Student: The target is a lipocalin-like protein from Bacteroidota: MRKIFLLLISSFYLIGCKSQKTDIEKQIDLAGIYFVKDTSEKLEINPDGNYILYNPKGNDHYETEKCVYASKGKWKLLSNDVFEITSEDYQVKQKGFEYELKKENKYSQDSLYINVEFPNDFHPVKLNFYFNNSNNKSIHTESTVIKLLKSKYLLPKSTYSINRNHITFSLDANISGTNLYNGRILFEVFEEDVDTEKTNYLTITLPNFDLCFYEFEPYNQEIIFIKNTKELFWKGYVWNKLHN

The starting nanobody, numbered sequentially along its chain, is: QVQLVESGGGSVQAGGSLRLSCVASGDVPLIQTMGWFRQAPGKEREGVAALRTKNGKTYYADSVKGRFTVSLDNAKNTVYLQMNSLKPEDTALYYCAAGLINYFDKLIEKNYDYWGQGTQVTVSA

Backbone model:
């Protein structure tokens, strides 16, 4: 009786160990590299609890890959059908958007010129300029040098007051990736009041700009569905596991 | 608005040299990239050489590396294509192009916004 009871206790402990091994084996089975067909989208799920979302190879007309990853952090299995990802450094500090402003007067005097300088060359990023807080007086471009007519975008010239114009510059950035329709959020970089009769050529230099930081895709408990042992459903796509 | 005017085309025997010039006018400060393209009879237009205006970095098609040199004279707003050791295969209509966006692939024509009318280069055997 004591030997049989000890064997039954050992069997119960082994069942408990088997349950733990099953959970670990499910996490190991989830681990792997997943891709979306006909794209360079690649998600790595590591057994150590880390994920990496690799940058697409940029296969249109921007082949400027500087950052290996688009996102990284921790993953956690929630059920047989669902796991979550949470990015490291989810709350982002924006030191790379600190700027220096140089004001000059040159070229055409009916125009305002704006030149944005980044520390490195990389693929084009979307720049947004707003004048006097007007959505109708705005420029959206991937060009780092723009020219605009003062008469179209700026306040009318005055002989009785300072000809001050309020200029805002922002970048699109991925601040949150919590849903399939999560768009880029405008990230205000620059806001200045400029005497546009004294200066018409503005150079905005971002000496600490970091493309990896700018393009980082943050996730906070983002849900990914497990369709089967070889497929995930995420971001509106099926992600296929690479076979050994 | 940017206008581009090429010059310096002509006929030369194989092994000879030519220098093409392209003068840019108008909104020259907005130009990020200058490029040279060519189109041989019955062929698609292809990138030959390009230059990043900010830092003067140059880019070449494999078929012309070591023979062709692109350069920029900022004072004259002129980009040059020095073509040495010319071959009959270099016979083409040569175009100057200017781009307002700094795309990394400098030799793809869709990345350029303004074009010259072209200058003919003919290399006889």
């Amino acid at each position: 009786m004591r030997k049989i009871f000890l064997l039954l206790i050992s069997s119960f402990y082994l069942i408990g160990c088997k349950s733990q091994k099953t959970d670990i084996e499910k996490q190991i089975d989830l681990a792997g590299i997943y891709f979306v067909k006909d794209t360079s989208e690649k998600l790595e799920i590591n057994p150590d609890g880390n994920y990496i979302l690799y940058n697409p190879k940029g296969n249109d007309h921007y082949e400027t890959e500087k950052c290996v990853y688009a996102s990284k952090g921790k993953w956690k299995l929630l059920s047989n059908d669902v796991f979550e990802i949470t990015s490291e450094d989810y709350q982002v500090k924006q030191k790379g958007f600190e700027y220096e402003l140089k004001k000059e007067n040159k070229y055409s005097q009916d125009s305002l010129y704006i030149n944005v300088e980044f520390p490195n060359d990389f693929h084009p990023v979307k720049l947004n300029f707003y004048f006097n807080n007007s959505n109708n007086k705005s420029i959206h471009t991937e060009s780092t040098v723009i020219k605009l007519l003062k008469s179209k975008y700026l306040l009318p010239k005055s002989t009785y007051s300072i000809n001050r114009n309020h200029i805002t510059f922002s970048l699109d950035a991925n601040i949150s990736g919590t849903n399939l329709y999560n768009g880029r959020i405008l990230f205000e970089v620059f806001e200045e009041d400029v005497d546009t009769e004294k200066t018409n050529y503005l150079t905005i230099t971002l000496p600490n700009f970091d493309l990896c930081f700018y393009e980082f895709e943050p996730y906070n408990q983002e849900i990914i569905f497990i369709k089967n042992t070889k497929e995930l459903f995420w971001k509106g796509y099926v992600w296929n596991k690479l076979h050994n | 608005q940017v206008q581009l005017v090429e010059s310096g085309g002509g006929s030369v025997q194989a092994g000879g040299s030519l220098r093409l010039s392209c003068v840019a006018s108008g909104d020259v400060p907005l130009i990020q990239t200058m490029g040279w393209f060519r189109q041989a009879p019955g062929k698609e237009r292809e990138g030959v050489a390009a230059l990043r205006t900010k830092n003067g970095k140059t880019y070449y098609a494999d078929s012309v590396k070591g023979r062709f040199t692109v350069s920029l004279d900022n004072a004259k707003n002129t980009v040059y294509l020095q073509m040495n050791s010319l071959k009959p295969e270099d016979t083409a209509l040569y175009y100057c192009a200017a781009g307002l966006i700094n795309y990394f692939d400098k030799l793809i024509e869709k990345n350029y916004d303004y074009w010259g009318q072209g200058t003919q280069v003919t290399v006889s055997a």

Tutor: All the structures and binding outcomes here come from computation rather than experiment.

Student: True or false: the F104S candidate is predicted to outperform the starting design.

Tutor: True, so it becomes the running best. In the binder's CDR3, F104 lies against target T64 and F122, whereas serine rests on target Y62. A small polar residue may let the loop settle more comfortably than a bulky ring does.

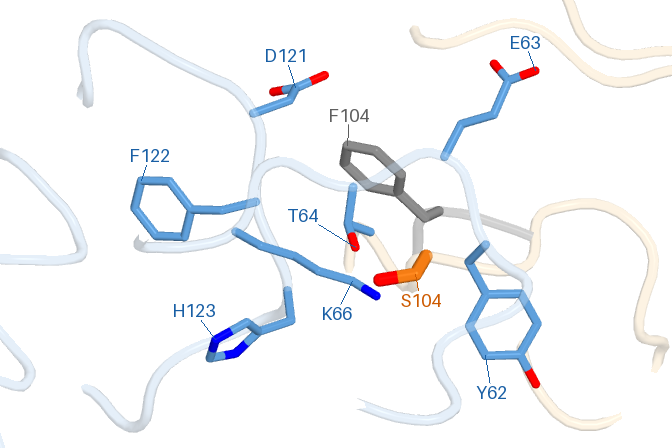
F104S near target Y62, T64 and F122, with the old side chain gray, the new one orange and target residues blue. Each close-up shows one of several predicted models, with close polar atoms joined by dashes; some don't hold up in repeat predictions, and the text doesn't count them.

Student: Is predicted binding gained or reduced with I101P?

Tutor: Sharply reduced. I101, in CDR3, nestles against target P124, E142 and S143, and with proline no reliable binding arrangement emerges. Proline has less reach and constrains the backbone, either of which could spoil the fit.

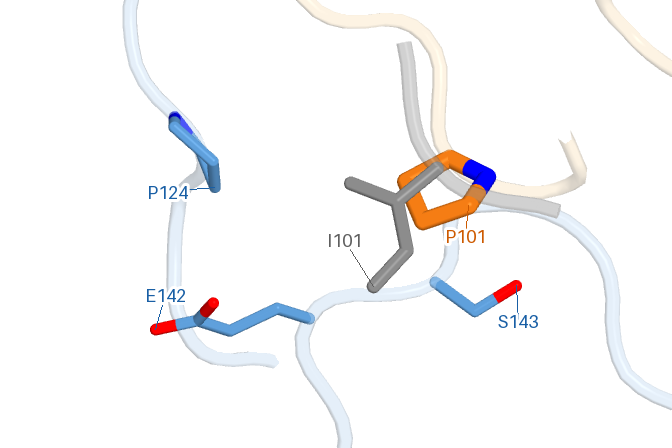
I101P with target P124, E142 and S143.

Student: Does I101H strengthen or weaken the modelled complex?

Tutor: It weakens it greatly, again leaving the binder's placement uncertain. Histidine is flat and polar. Together with the proline result, this suggests that the patch around target P124 suits isoleucine's branched, nonpolar shape.

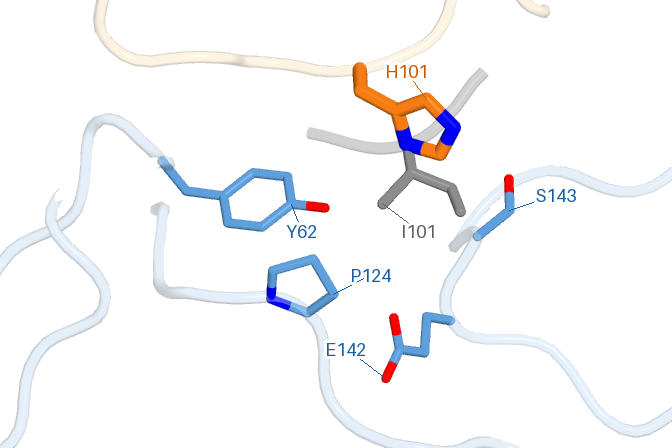
I101H with target Y62, P124, E142 and S143.

Student: Is predicted binding diminished with R52K?

Tutor: Yes. R52, in CDR2, forms a salt bridge with target D121. Lysine keeps that bridge, but binder K54 loses its hydrogen bond to the backbone of target F118. Positive charge alone seems insufficient.

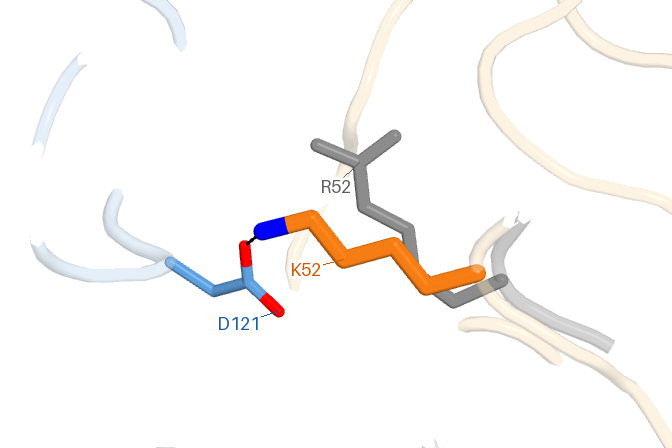
R52K with target D121.

Student: True or false: D105I is expected to outperform the running best.

Tutor: False, it falls far behind. D105, in CDR3, leans on target Y62, and the isoleucine candidate has no dependable docking position. Isoleucine might seem a natural partner for an aromatic ring, but the loop may need aspartate's shape or polarity.

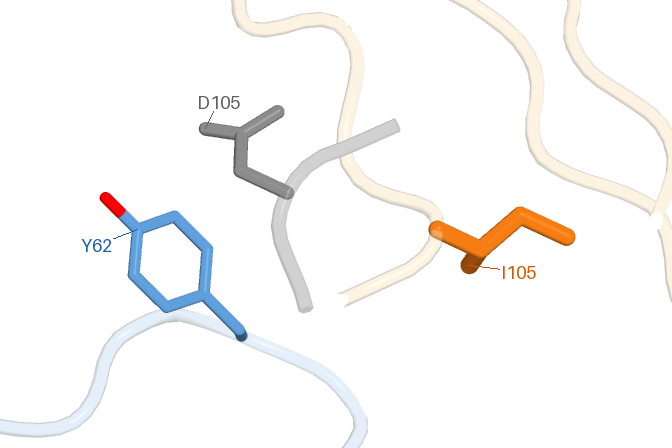
D105I laid onto the earlier design's pose, with target Y62.

Student: Is computed binding gained or reduced with V28T?

Tutor: Gained, and the mutation joins F104S in the running best. Neither valine nor threonine at this CDR1 position touches the target consistently, so contacts don't explain the gain.

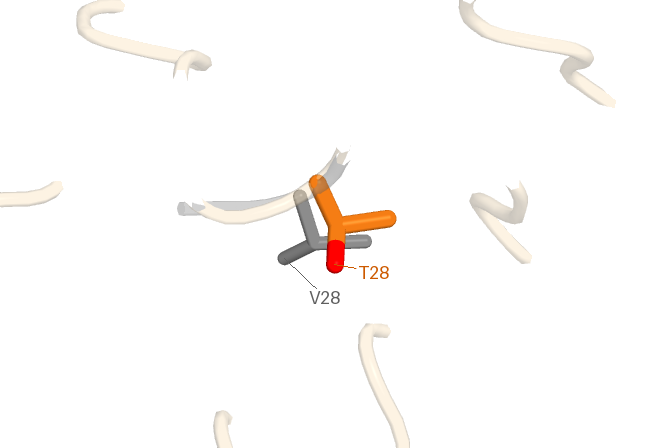
V28T, with no target residue close enough to be drawn.

Student: Does N55D strengthen or weaken the predicted complex?

Tutor: It weakens it severely. N55, in CDR2, only grazes target D121, yet aspartate leaves the binder without a convincing placement. The likely cause is repulsion between the new negative charge and D121.

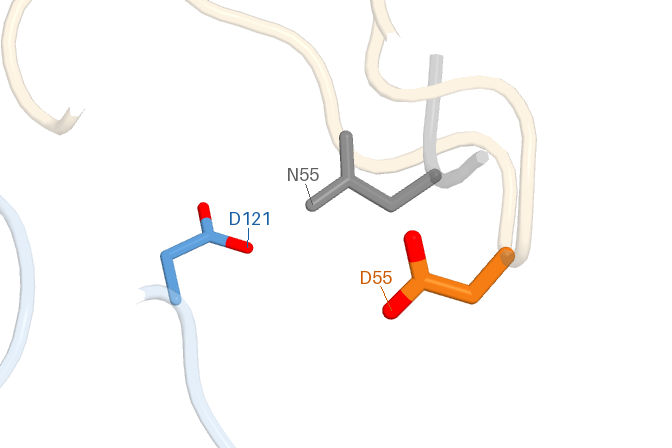
N55D with target D121.

Student: Is modelled binding diminished with L30N?

Tutor: Yes, heavily. L30, in CDR1, sits against target Y113, V145 and K147, and with asparagine the complex cannot be placed reliably. An amide is probably a poor match for the ring, valine and lysine carbons that leucine covers.

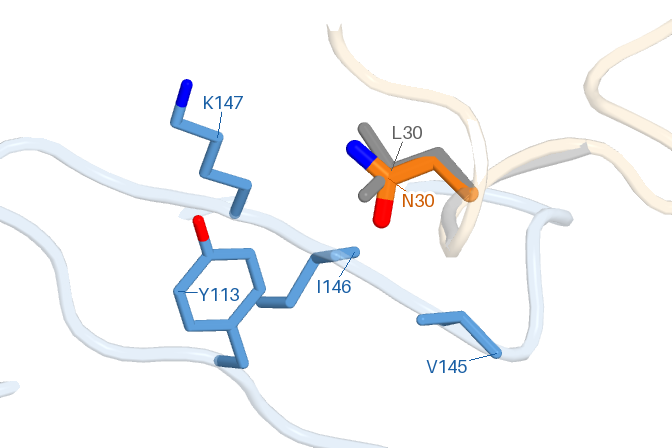
L30N laid onto the earlier design's pose, with target Y113, V145, I146 and K147.

Student: True or false: R52L is predicted to beat the running best.

Tutor: False, it underperforms. Leucine cannot form the salt bridge and merely brushes target D121. Binder Y59 gains a hydrogen bond to D121, which apparently does not compensate.

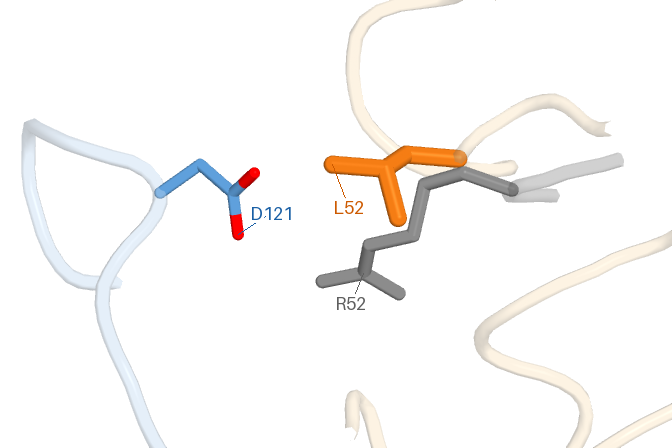
R52L with target D121.

Student: Is predicted binding gained or reduced with P29V/Y103Q?

Tutor: Gained, and both are carried forward. In CDR1, P29 touches target Y107, while valine reaches Y113 as well. In CDR3, Y103 rests on target P124, while glutamine only skims T64, P124 and E142.

Elsewhere, binder L30 trades target Y113 for I146, and binder S104 leaves target Y62. Binder Y59 now meets Y62, and framework Y60 gains a backbone hydrogen bond with target H61. Valine's wider nonpolar contact may help, but neither mutation appears alone, so neither can take the credit.

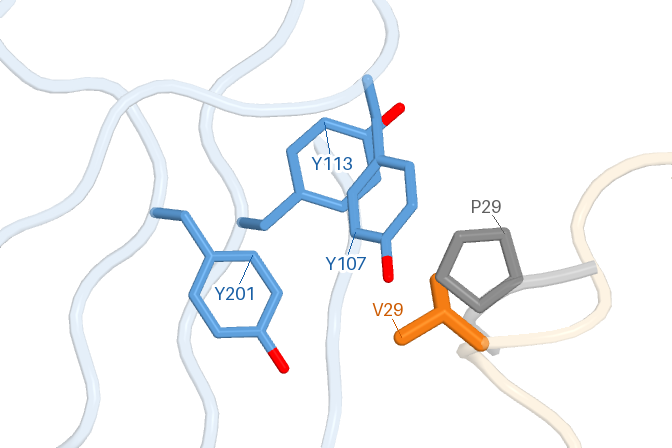
P29V with target Y107, Y113 and Y201.

Student: Does D27P strengthen or weaken the computed complex?

Tutor: It weakens it greatly. D27, in CDR1, lies against target K147 and forms a salt bridge with it. Proline yields no trustworthy arrangement, perhaps because it removes that charge pairing, restricts the loop, or both.

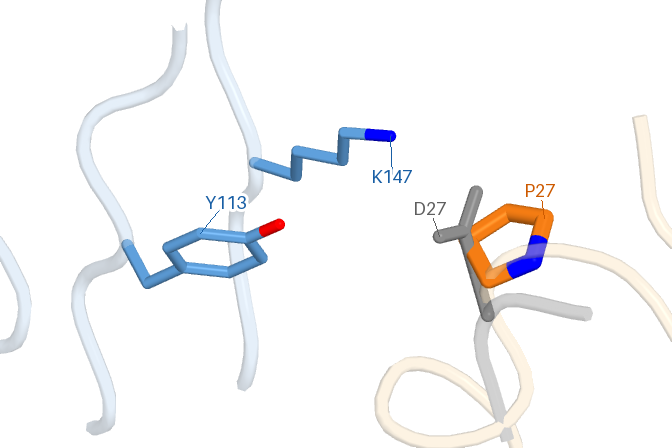
D27P with target Y113 and K147.

Student: Is predicted binding diminished with T33V?

Tutor: No, it is about the same, and the running best keeps T33. Neither residue at this CDR1 position makes lasting contact with the target, which fits a similarly sized replacement having little effect.

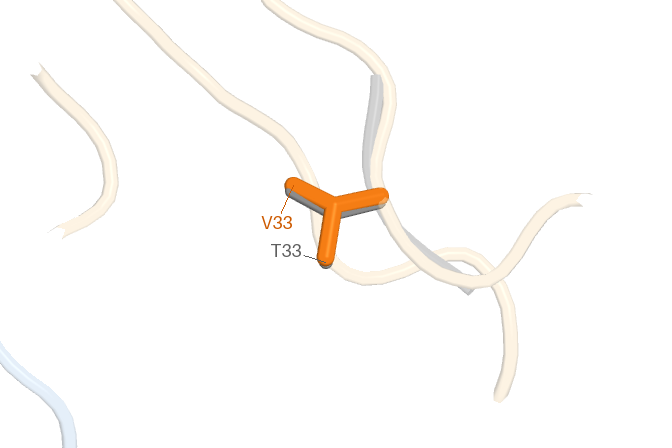
T33V, with no target residue close enough to be drawn.

Student: True or false: R52K, made on the present running best, is expected to outperform it.

Tutor: False, it underperforms here too. The salt bridge to target D121 survives, but binder Y59 loses contact with target Y62, and binder Y60 and D62 lose their hydrogen bonds to target H61. Arginine's longer, broader side chain may hold the binder at an angle that lysine cannot.

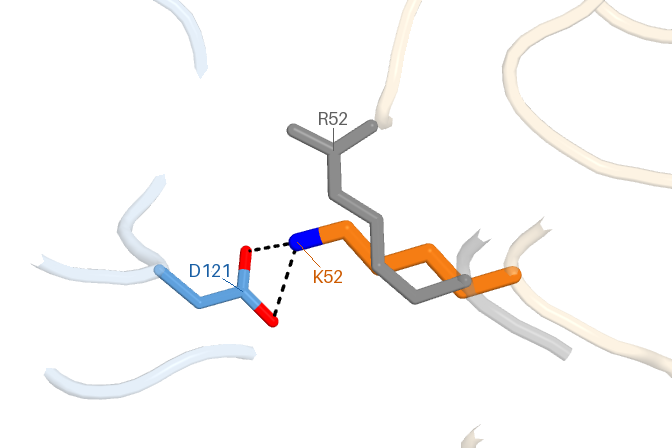
R52K with target D121.

Student: Is modelled binding gained or reduced with R52M?

Tutor: Reduced. Methionine touches target D121 but offers no salt bridge. Binder K54 gains hydrogen bonds to target N115, T144 and the V116 backbone. However, binder Y60 and D62 lose theirs to target H61, and binder K106 no longer lies against target Y62. With lysine and leucine also trailing, arginine's charge and shape both seem to matter.

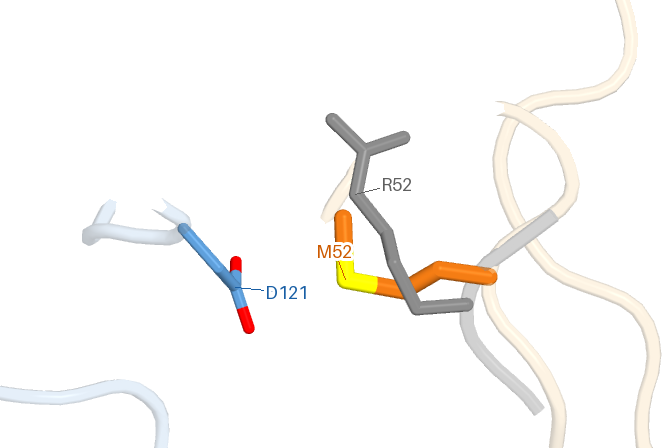
R52M with target D121.

Student: Does Y59D strengthen or weaken the predicted complex?

Tutor: It weakens it. Binder Y59, in CDR2, spreads across target H61, Y62 and E63, whereas aspartate hardly reaches E63. Binder N55 gains a hydrogen bond to target D121, but binder Y60 and D62 lose theirs to target H61, and binder S104 loses its backbone bond with target T64. Replacing a broad ring with a negative charge near E63 probably loosens this region.

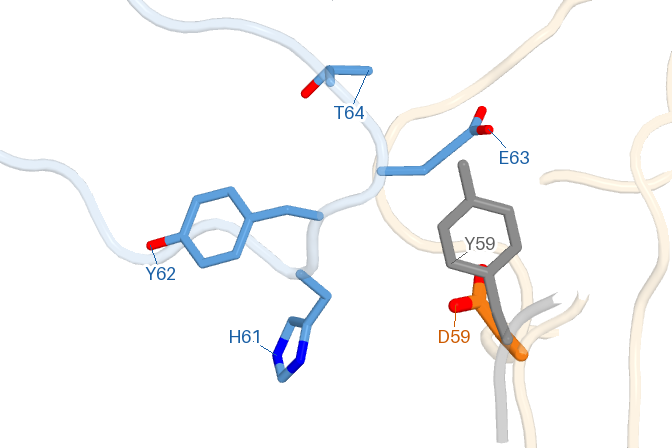
Y59D with target H61, Y62, E63 and T64.

Student: Which design is best overall?

Tutor: The one carrying V28T/P29V/Y103Q/F104S. It is predicted to bind far better than the start, although its modelled interface is only moderately certain. Its sequence is: QVQLVESGGGSVQAGGSLRLSCVASGDTVLIQTMGWFRQAPGKEREGVAALRTKNGKTYYADSVKGRFTVSLDNAKNTVYLQMNSLKPEDTALYYCAAGLINQSDKLIEKNYDYWGQGTQVTVSA

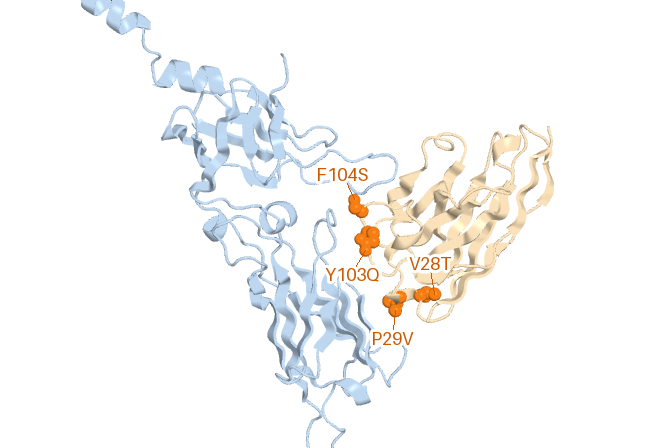
The final complex, with the target pale blue, the binder pale orange and side chains that differ from the start as orange spheres.

Student: What does this target want from a binder?

Tutor: In CDR1, the predictions favor acidic D27 opposite target K147 and nonpolar L30 against target V145, I146 and K147. V29 fits beside target Y107 and Y113, though its benefit is inseparable from Y103Q. Threonine is preferred to valine at binder position 28, without a clear reason.

In CDR2, they favor arginine at 52 for target D121, neutral N55 nearby, and aromatic Y59 across the target's H61 to E63 loop. Framework Y60, D62 and K65 add hydrogen bonds to target H61.

In CDR3, they favor branched, nonpolar I101 against target P124, E142 and S143, small serine over phenylalanine at 104, and keeping D105 beside target Y62, despite the like charge of target E63.

They argue against proline at binder positions 27 and 101, polar replacements for L30 or I101, isoleucine at 105, new negative charges facing target D121 or E63, and replacing R52, even with lysine.